Designing a minibinder for a DUF2917 protein from Andreprevotia

The target is a DUF2917 domain-containing protein from Andreprevotia, and the sequence used here may be a single domain of it.

Target sequence: MLNDQQHLNIPEQLQALPCGRVVVLPANAQVNVHAGLLWITDDGDQDIVLAAGNSHRGQGRMLAEALEPALFDVDRPDATPVAG

The binding site consists mostly of strands, with a few loop residues. It offers exposed backbone for hydrogen bonding, nonpolar side chains such as W39, V49 and L67, and acidic ones such as E65 and E68. Every structure and outcome described here is computed, and none rests on a binding measurement.

The starting binder has 74 residues: RSARRSATLDELLEALRRRDPEDWETFMSRGSRIEEAAARGDASEREVRRQMSSLMRDFAPVWREVAEEYLAQS

Its N-terminal loop and the start of helix 1 run along target residues D47, V49 and N54, while helix 3 lies across target W39, E65, L67 and E68. Each variant is made from the best design so far and compared with it.

1. What happens with A to F at position 3, where the binder's loop alanine makes no lasting contact with the target? Predicted affinity is higher, and F3 is carried forward. The ring packs against target N32, H34, G53, N54 and S55. Next door, binder R4 gains backbone hydrogen bonds to target G53 and S55, although binder R5 stops packing on target N54. A broad, flat side chain probably covers a patch that alanine cannot reach and helps settle the loop against the strand.

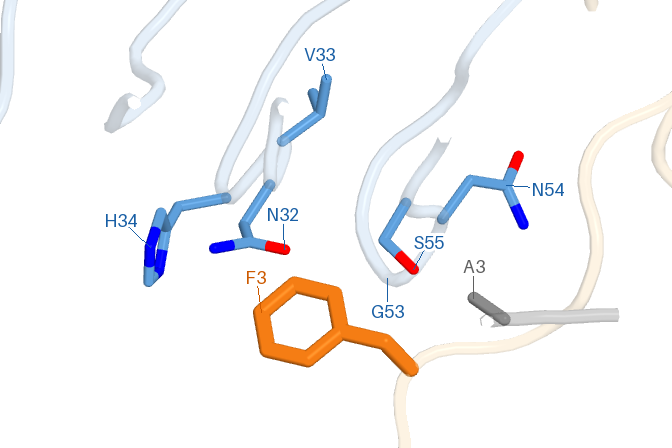
A to F at position 3, with the old binder laid onto the new pose, showing the old side chain in gray, the new one in orange, and target N32, V33, H34, G53, N54 and S55 in blue. These views use one predicted model apiece and draw its polar contacts as dashes; the text counts only contacts that most of the models share.

2. How does the design respond to E to K at position 35, a helix 2 glutamate with no steady target contact? Predicted affinity is about the same, so E35 stays. The lysine also stays clear of the target, and elsewhere binder R57 loses its packing on target G20. The charge reversal probably lies too far from the interface to matter.

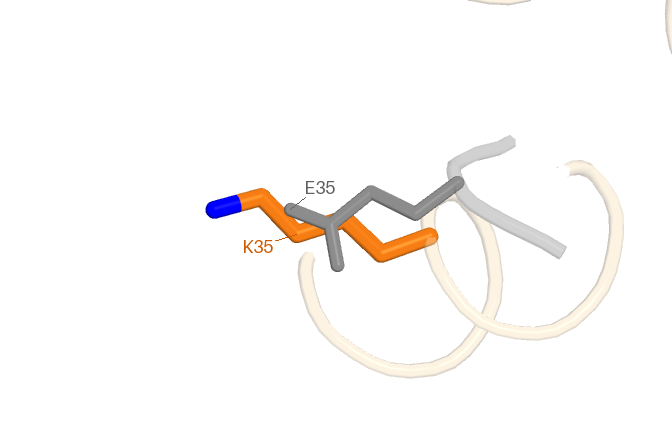
E to K at position 35, with no target residue close enough to be drawn.

3. What follows from R to Y at position 64, where the helix 3 arginine forms a salt bridge with target E68? The replacement is expected to reduce affinity greatly and is dropped. The variant cannot be placed on the target with confidence, so its contacts are unknown. Tyrosine has no positive charge to offer the glutamate, and its rigid ring may fit poorly where a flexible chain lay.

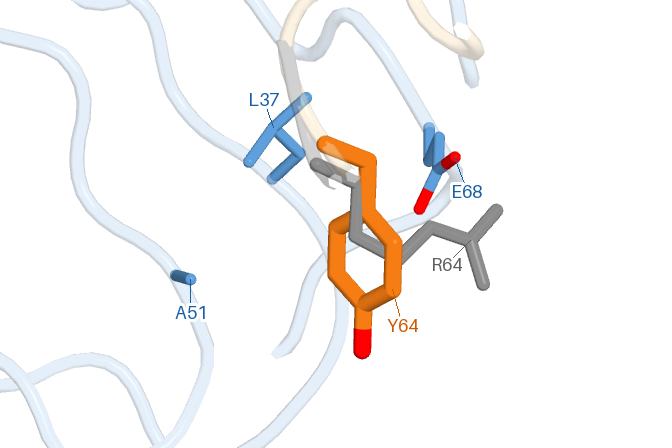
R to Y at position 64, with the variant laid onto the earlier design's pose near target L37, A51 and E68.

4. What is the effect of W to K at position 63, a helix 3 tryptophan that only grazes target L37 and L67? Predicted affinity is far lower, and W63 is kept. No reliable bound arrangement emerges. Such light contacts hardly explain the loss, but the large ring may support the binder's own fold, and lysine would put a charge beside nonpolar target residues.

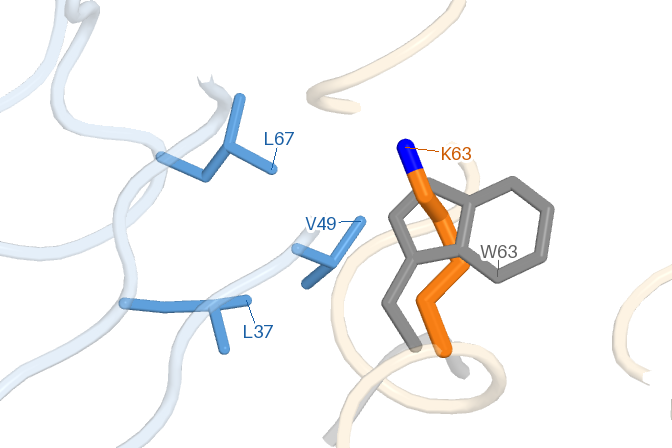
W to K at position 63, with the variant laid onto the earlier design's pose near target L37, V49 and L67.

5. What comes of L to Q at position 9, where the helix 1 leucine packs on target D47 and shares a backbone hydrogen bond with it? A large drop in affinity is predicted, so the leucine remains. The position of this variant on the target is uncertain. Glutamine has the same backbone groups, which suggests that the leucine side chain matters, perhaps by holding the start of the helix in place through nonpolar packing.

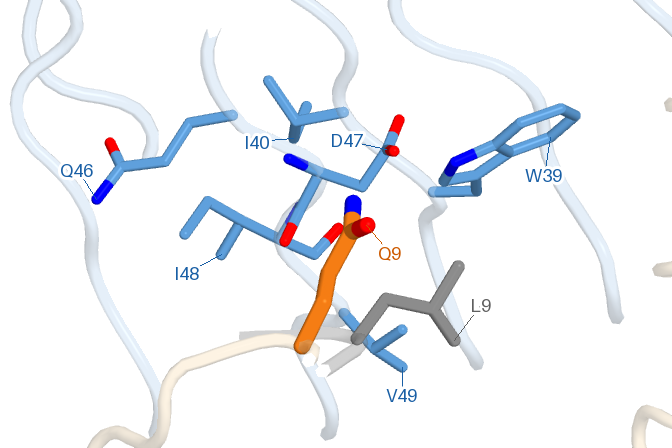
L to Q at position 9, with the variant laid onto the earlier design's pose near target W39, Q46, D47, I48 and V49.

6. How does A to K at position 60 fare, given that this helix 3 alanine rests against target L67 and E68? It is expected to reduce affinity sharply and is set aside. Here too there is no trustworthy model of the complex. Lysine could in principle pair with E68, but the helix probably sits too close to the target to admit a long, charged side chain.

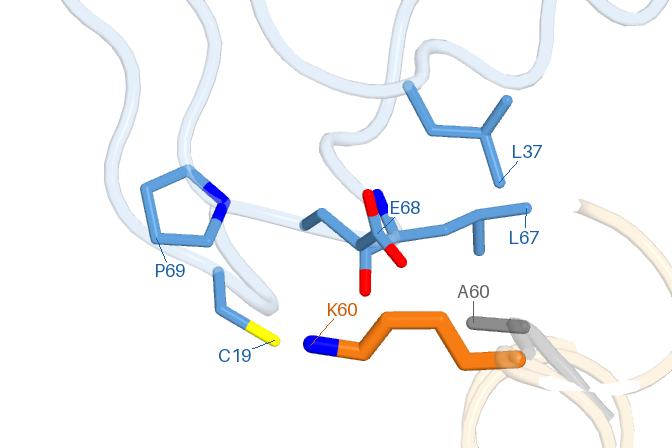
A to K at position 60, with the variant laid onto the earlier design's pose near target C19, L37, L67, E68 and P69.

7. What happens with A to D at position 7, a loop alanine whose backbone hydrogen bonds to that of target V49? Predicted affinity is much lower, and A7 stays. The variant finds no dependable placement. Aspartate generally favors strand geometry poorly and may upset the backbone pairing, and its charge may be unwelcome on a stretch of target that includes D47.

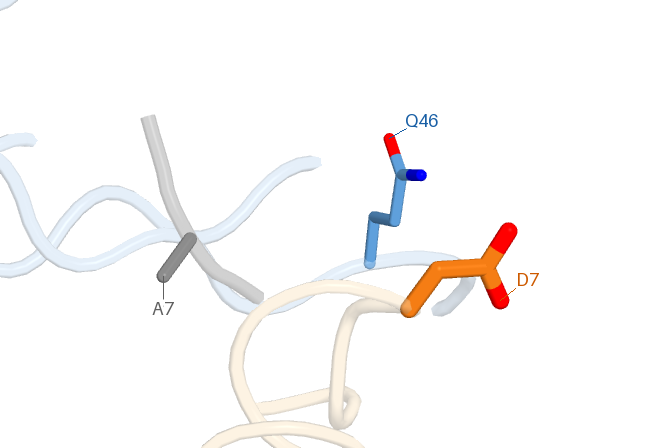
A to D at position 7, with the variant laid onto the earlier design's pose near target Q46.

8. What results from pairing M to R at position 52 with L to H at position 71, helix 3 residues that just brush target W39 and N54, respectively? Together they are expected to enhance affinity greatly, and both are carried forward. Binder R52 now packs on W39, and binder H71 packs on N54. Arginine can lie favorably against an aromatic ring, and histidine is a plausible polar partner for asparagine. Neither replacement is tested alone, so the gain belongs to the pair.

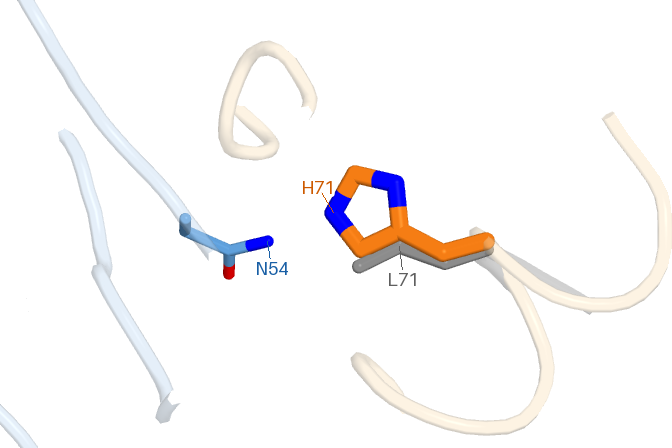
L to H at position 71, shown with target N54.

9. How does the design respond to R to F at position 49 together with R to M at position 57? Both helix 3 arginines form salt bridges with target E65; R49 also packs on target W39 and hydrogen bonds to T41, while R57 packs on target G20 and L67. Predicted affinity is lower, so the arginines stay. Binder F49 only skims target V22 and E65, whereas M57 packs on target C19, G20 and L67. Leaving E65 without either charged partner is a likely cause, though the effects of the two replacements cannot be separated.

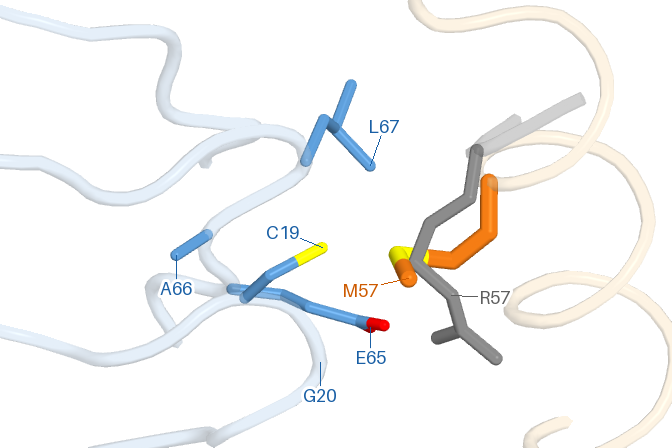
R to M at position 57, shown with target C19, G20, E65, A66 and L67.

10. What is the effect of L to H at position 9, the leucine that meets target D47 through packing and a backbone hydrogen bond? This replacement is expected to reduce affinity and is not kept. Histidine still packs on D47, but the hydrogen bond disappears, as does the one between binder A7 and target V49. Binder T8 and R57 lose their packing on target I48 and G20. Helix 3 gains contacts, with W63 on target V49, R64 on L37 and H71 hydrogen bonding to the G53 backbone, but these apparently fail to compensate. As with glutamine, a more polar residue seems less able to anchor this segment.

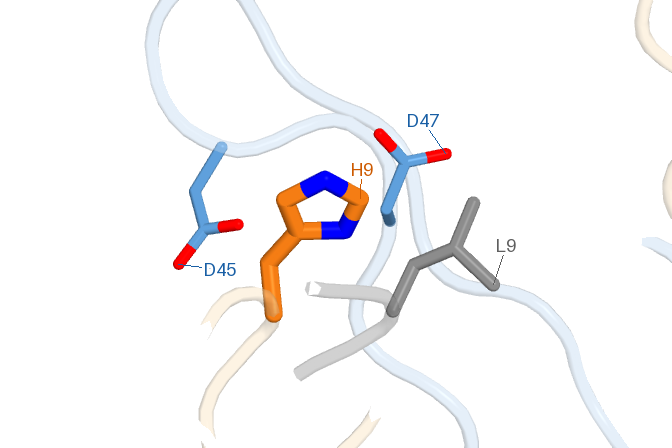
L to H at position 9, shown with target D45 and D47.

11. What follows from S to M at position 6, where the loop serine packs on target L50 and has a backbone hydrogen bond to S55? Predicted affinity falls steeply, and the variant is dropped. Methionine keeps the hydrogen bond but packs on target I48 and H56 instead of L50. The long side chain probably cannot fit where serine sits and has to turn elsewhere.

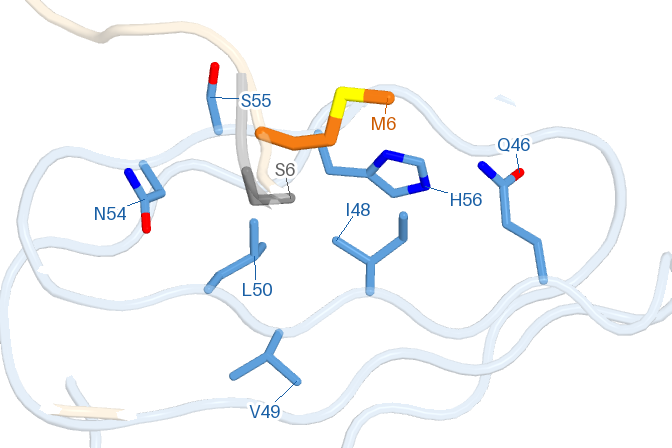
S to M at position 6, shown with target Q46, I48, V49, L50, N54, S55 and H56.

12. What comes of M to F at position 56, a helix 3 methionine lying against target W39 and L67? Affinity is predicted to be far lower, so M56 remains. The ring keeps those contacts and also reaches target D47 and V49, and binder W63 now packs on V49 too. However, binder A7 loses its backbone hydrogen bond to V49, and binder R57 leaves target G20. The rigid ring may wedge the interface apart, so touching more residues need not mean a better fit.

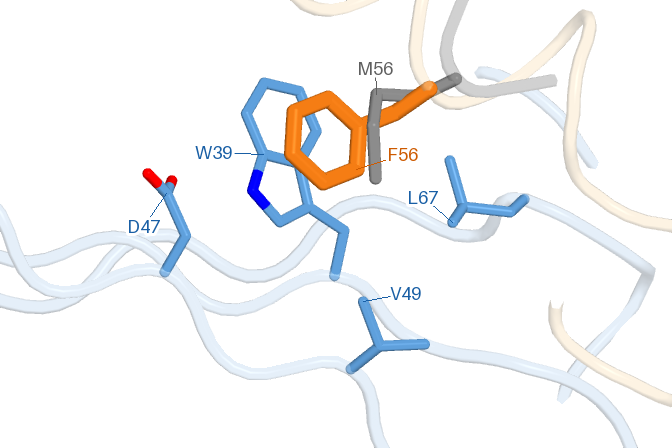
M to F at position 56, shown with target W39, D47, V49 and L67.

13. How does F to Q at position 3 fare, where the ring covers target N32, H34, G53, N54 and S55? Predicted affinity is lower, and F3 is retained. Glutamine makes no lasting target contact, and binder R49 loses its packing on target W39 and its salt bridge with E65. Neither alanine nor glutamine engages this patch, which suggests that it favors a broad ring despite its polar residues.

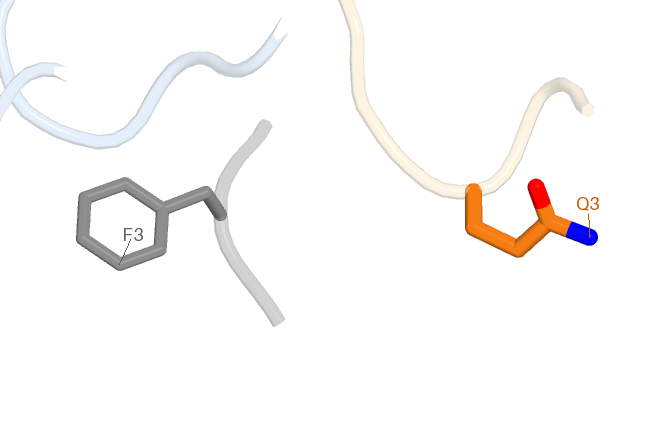
F to Q at position 3, with the old binder laid onto the new pose and no target residue close enough to be drawn.

14. What happens with R to Q at position 4, a loop residue that hydrogen bonds through its backbone to target G53 and S55? Predicted affinity is essentially unchanged, and R4 stays. Glutamine makes the same backbone bonds, so the main chain seems to do the work here.

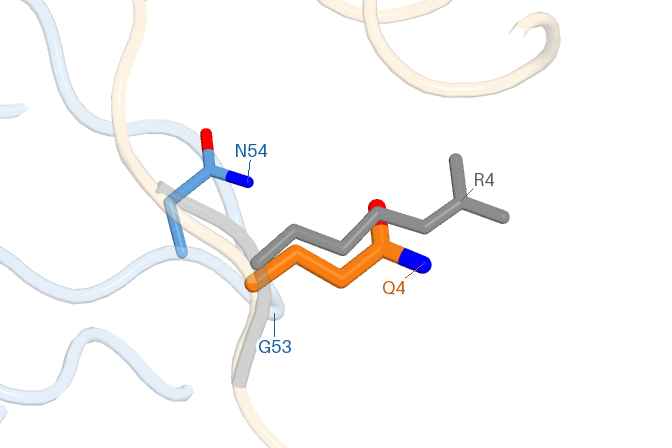
R to Q at position 4, shown with target G53 and N54.

15. What is the effect of R to Q at position 5, a loop arginine in only faint contact with target N54 and S55? Little change in affinity is expected, and the best design so far stands. Glutamine touches the same residues just as lightly, suggesting that this charge contributes little.

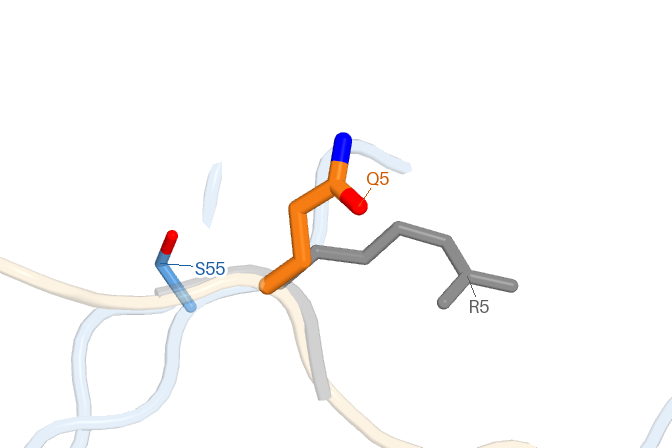
R to Q at position 5, shown with target S55.

16. What results from S to A at position 6, the serine that rests on target L50 and pairs its backbone with S55? Predicted affinity is much higher, and A6 is adopted. Alanine preserves both interactions and adds packing on target N54. Given the result with methionine, this looks like a tight space where a methyl group fits without the cost of burying a hydroxyl.

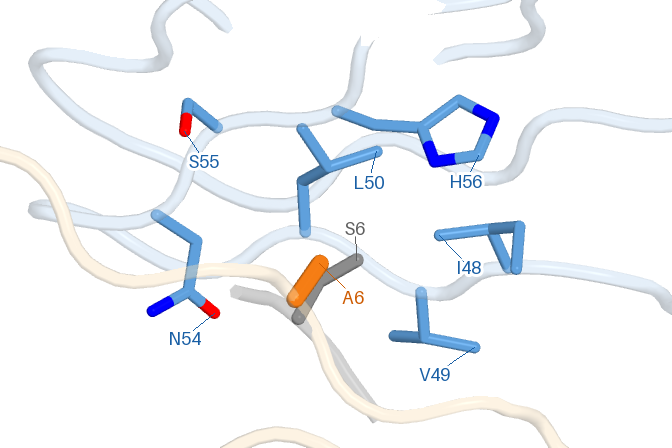
S to A at position 6, shown with target I48, V49, L50, N54, S55 and H56.

The best design overall comes from variant 16 and differs from the start by F3, A6, R52 and H71. Its modelled interface is confident, and its predicted affinity is far higher than that of the starting binder.

Final sequence: RSFRRAATLDELLEALRRRDPEDWETFMSRGSRIEEAAARGDASEREVRRQRSSLMRDFAPVWREVAEEYHAQS

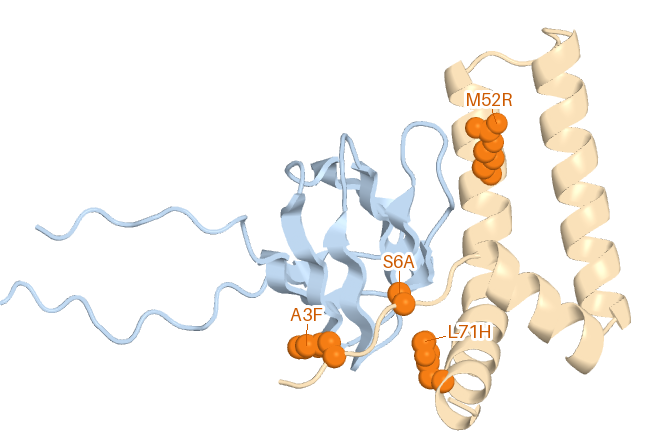
The whole final complex, with the target in pale blue, the binder in pale orange and the side chains that differ from the start as orange spheres.

For this target, the predictions favor a binder whose N-terminal segment pairs with the exposed backbone, through binder positions 4, 6, 7 and 9 against target G53, S55, V49 and D47. They favor an aromatic ring at position 3, alanine at 6 and 7, and leucine at 9. Glutamine is tolerated at 4 and 5, as is lysine at the distant position 35.

Along helix 3, they favor flexible methionine at 56 against target W39 and L67, a small residue at 60 and tryptophan at 63. Arginines at 49 and 57 serve target E65, and another at 64 serves E68. R52 and H71, beside target W39 and N54, are favored as a pair. The changes predicted to weaken binding are added bulk at 6 or 56, charge at 7, 60 or 63, polar replacements at 3 or 9, and removal of the arginines that meet the target's glutamates.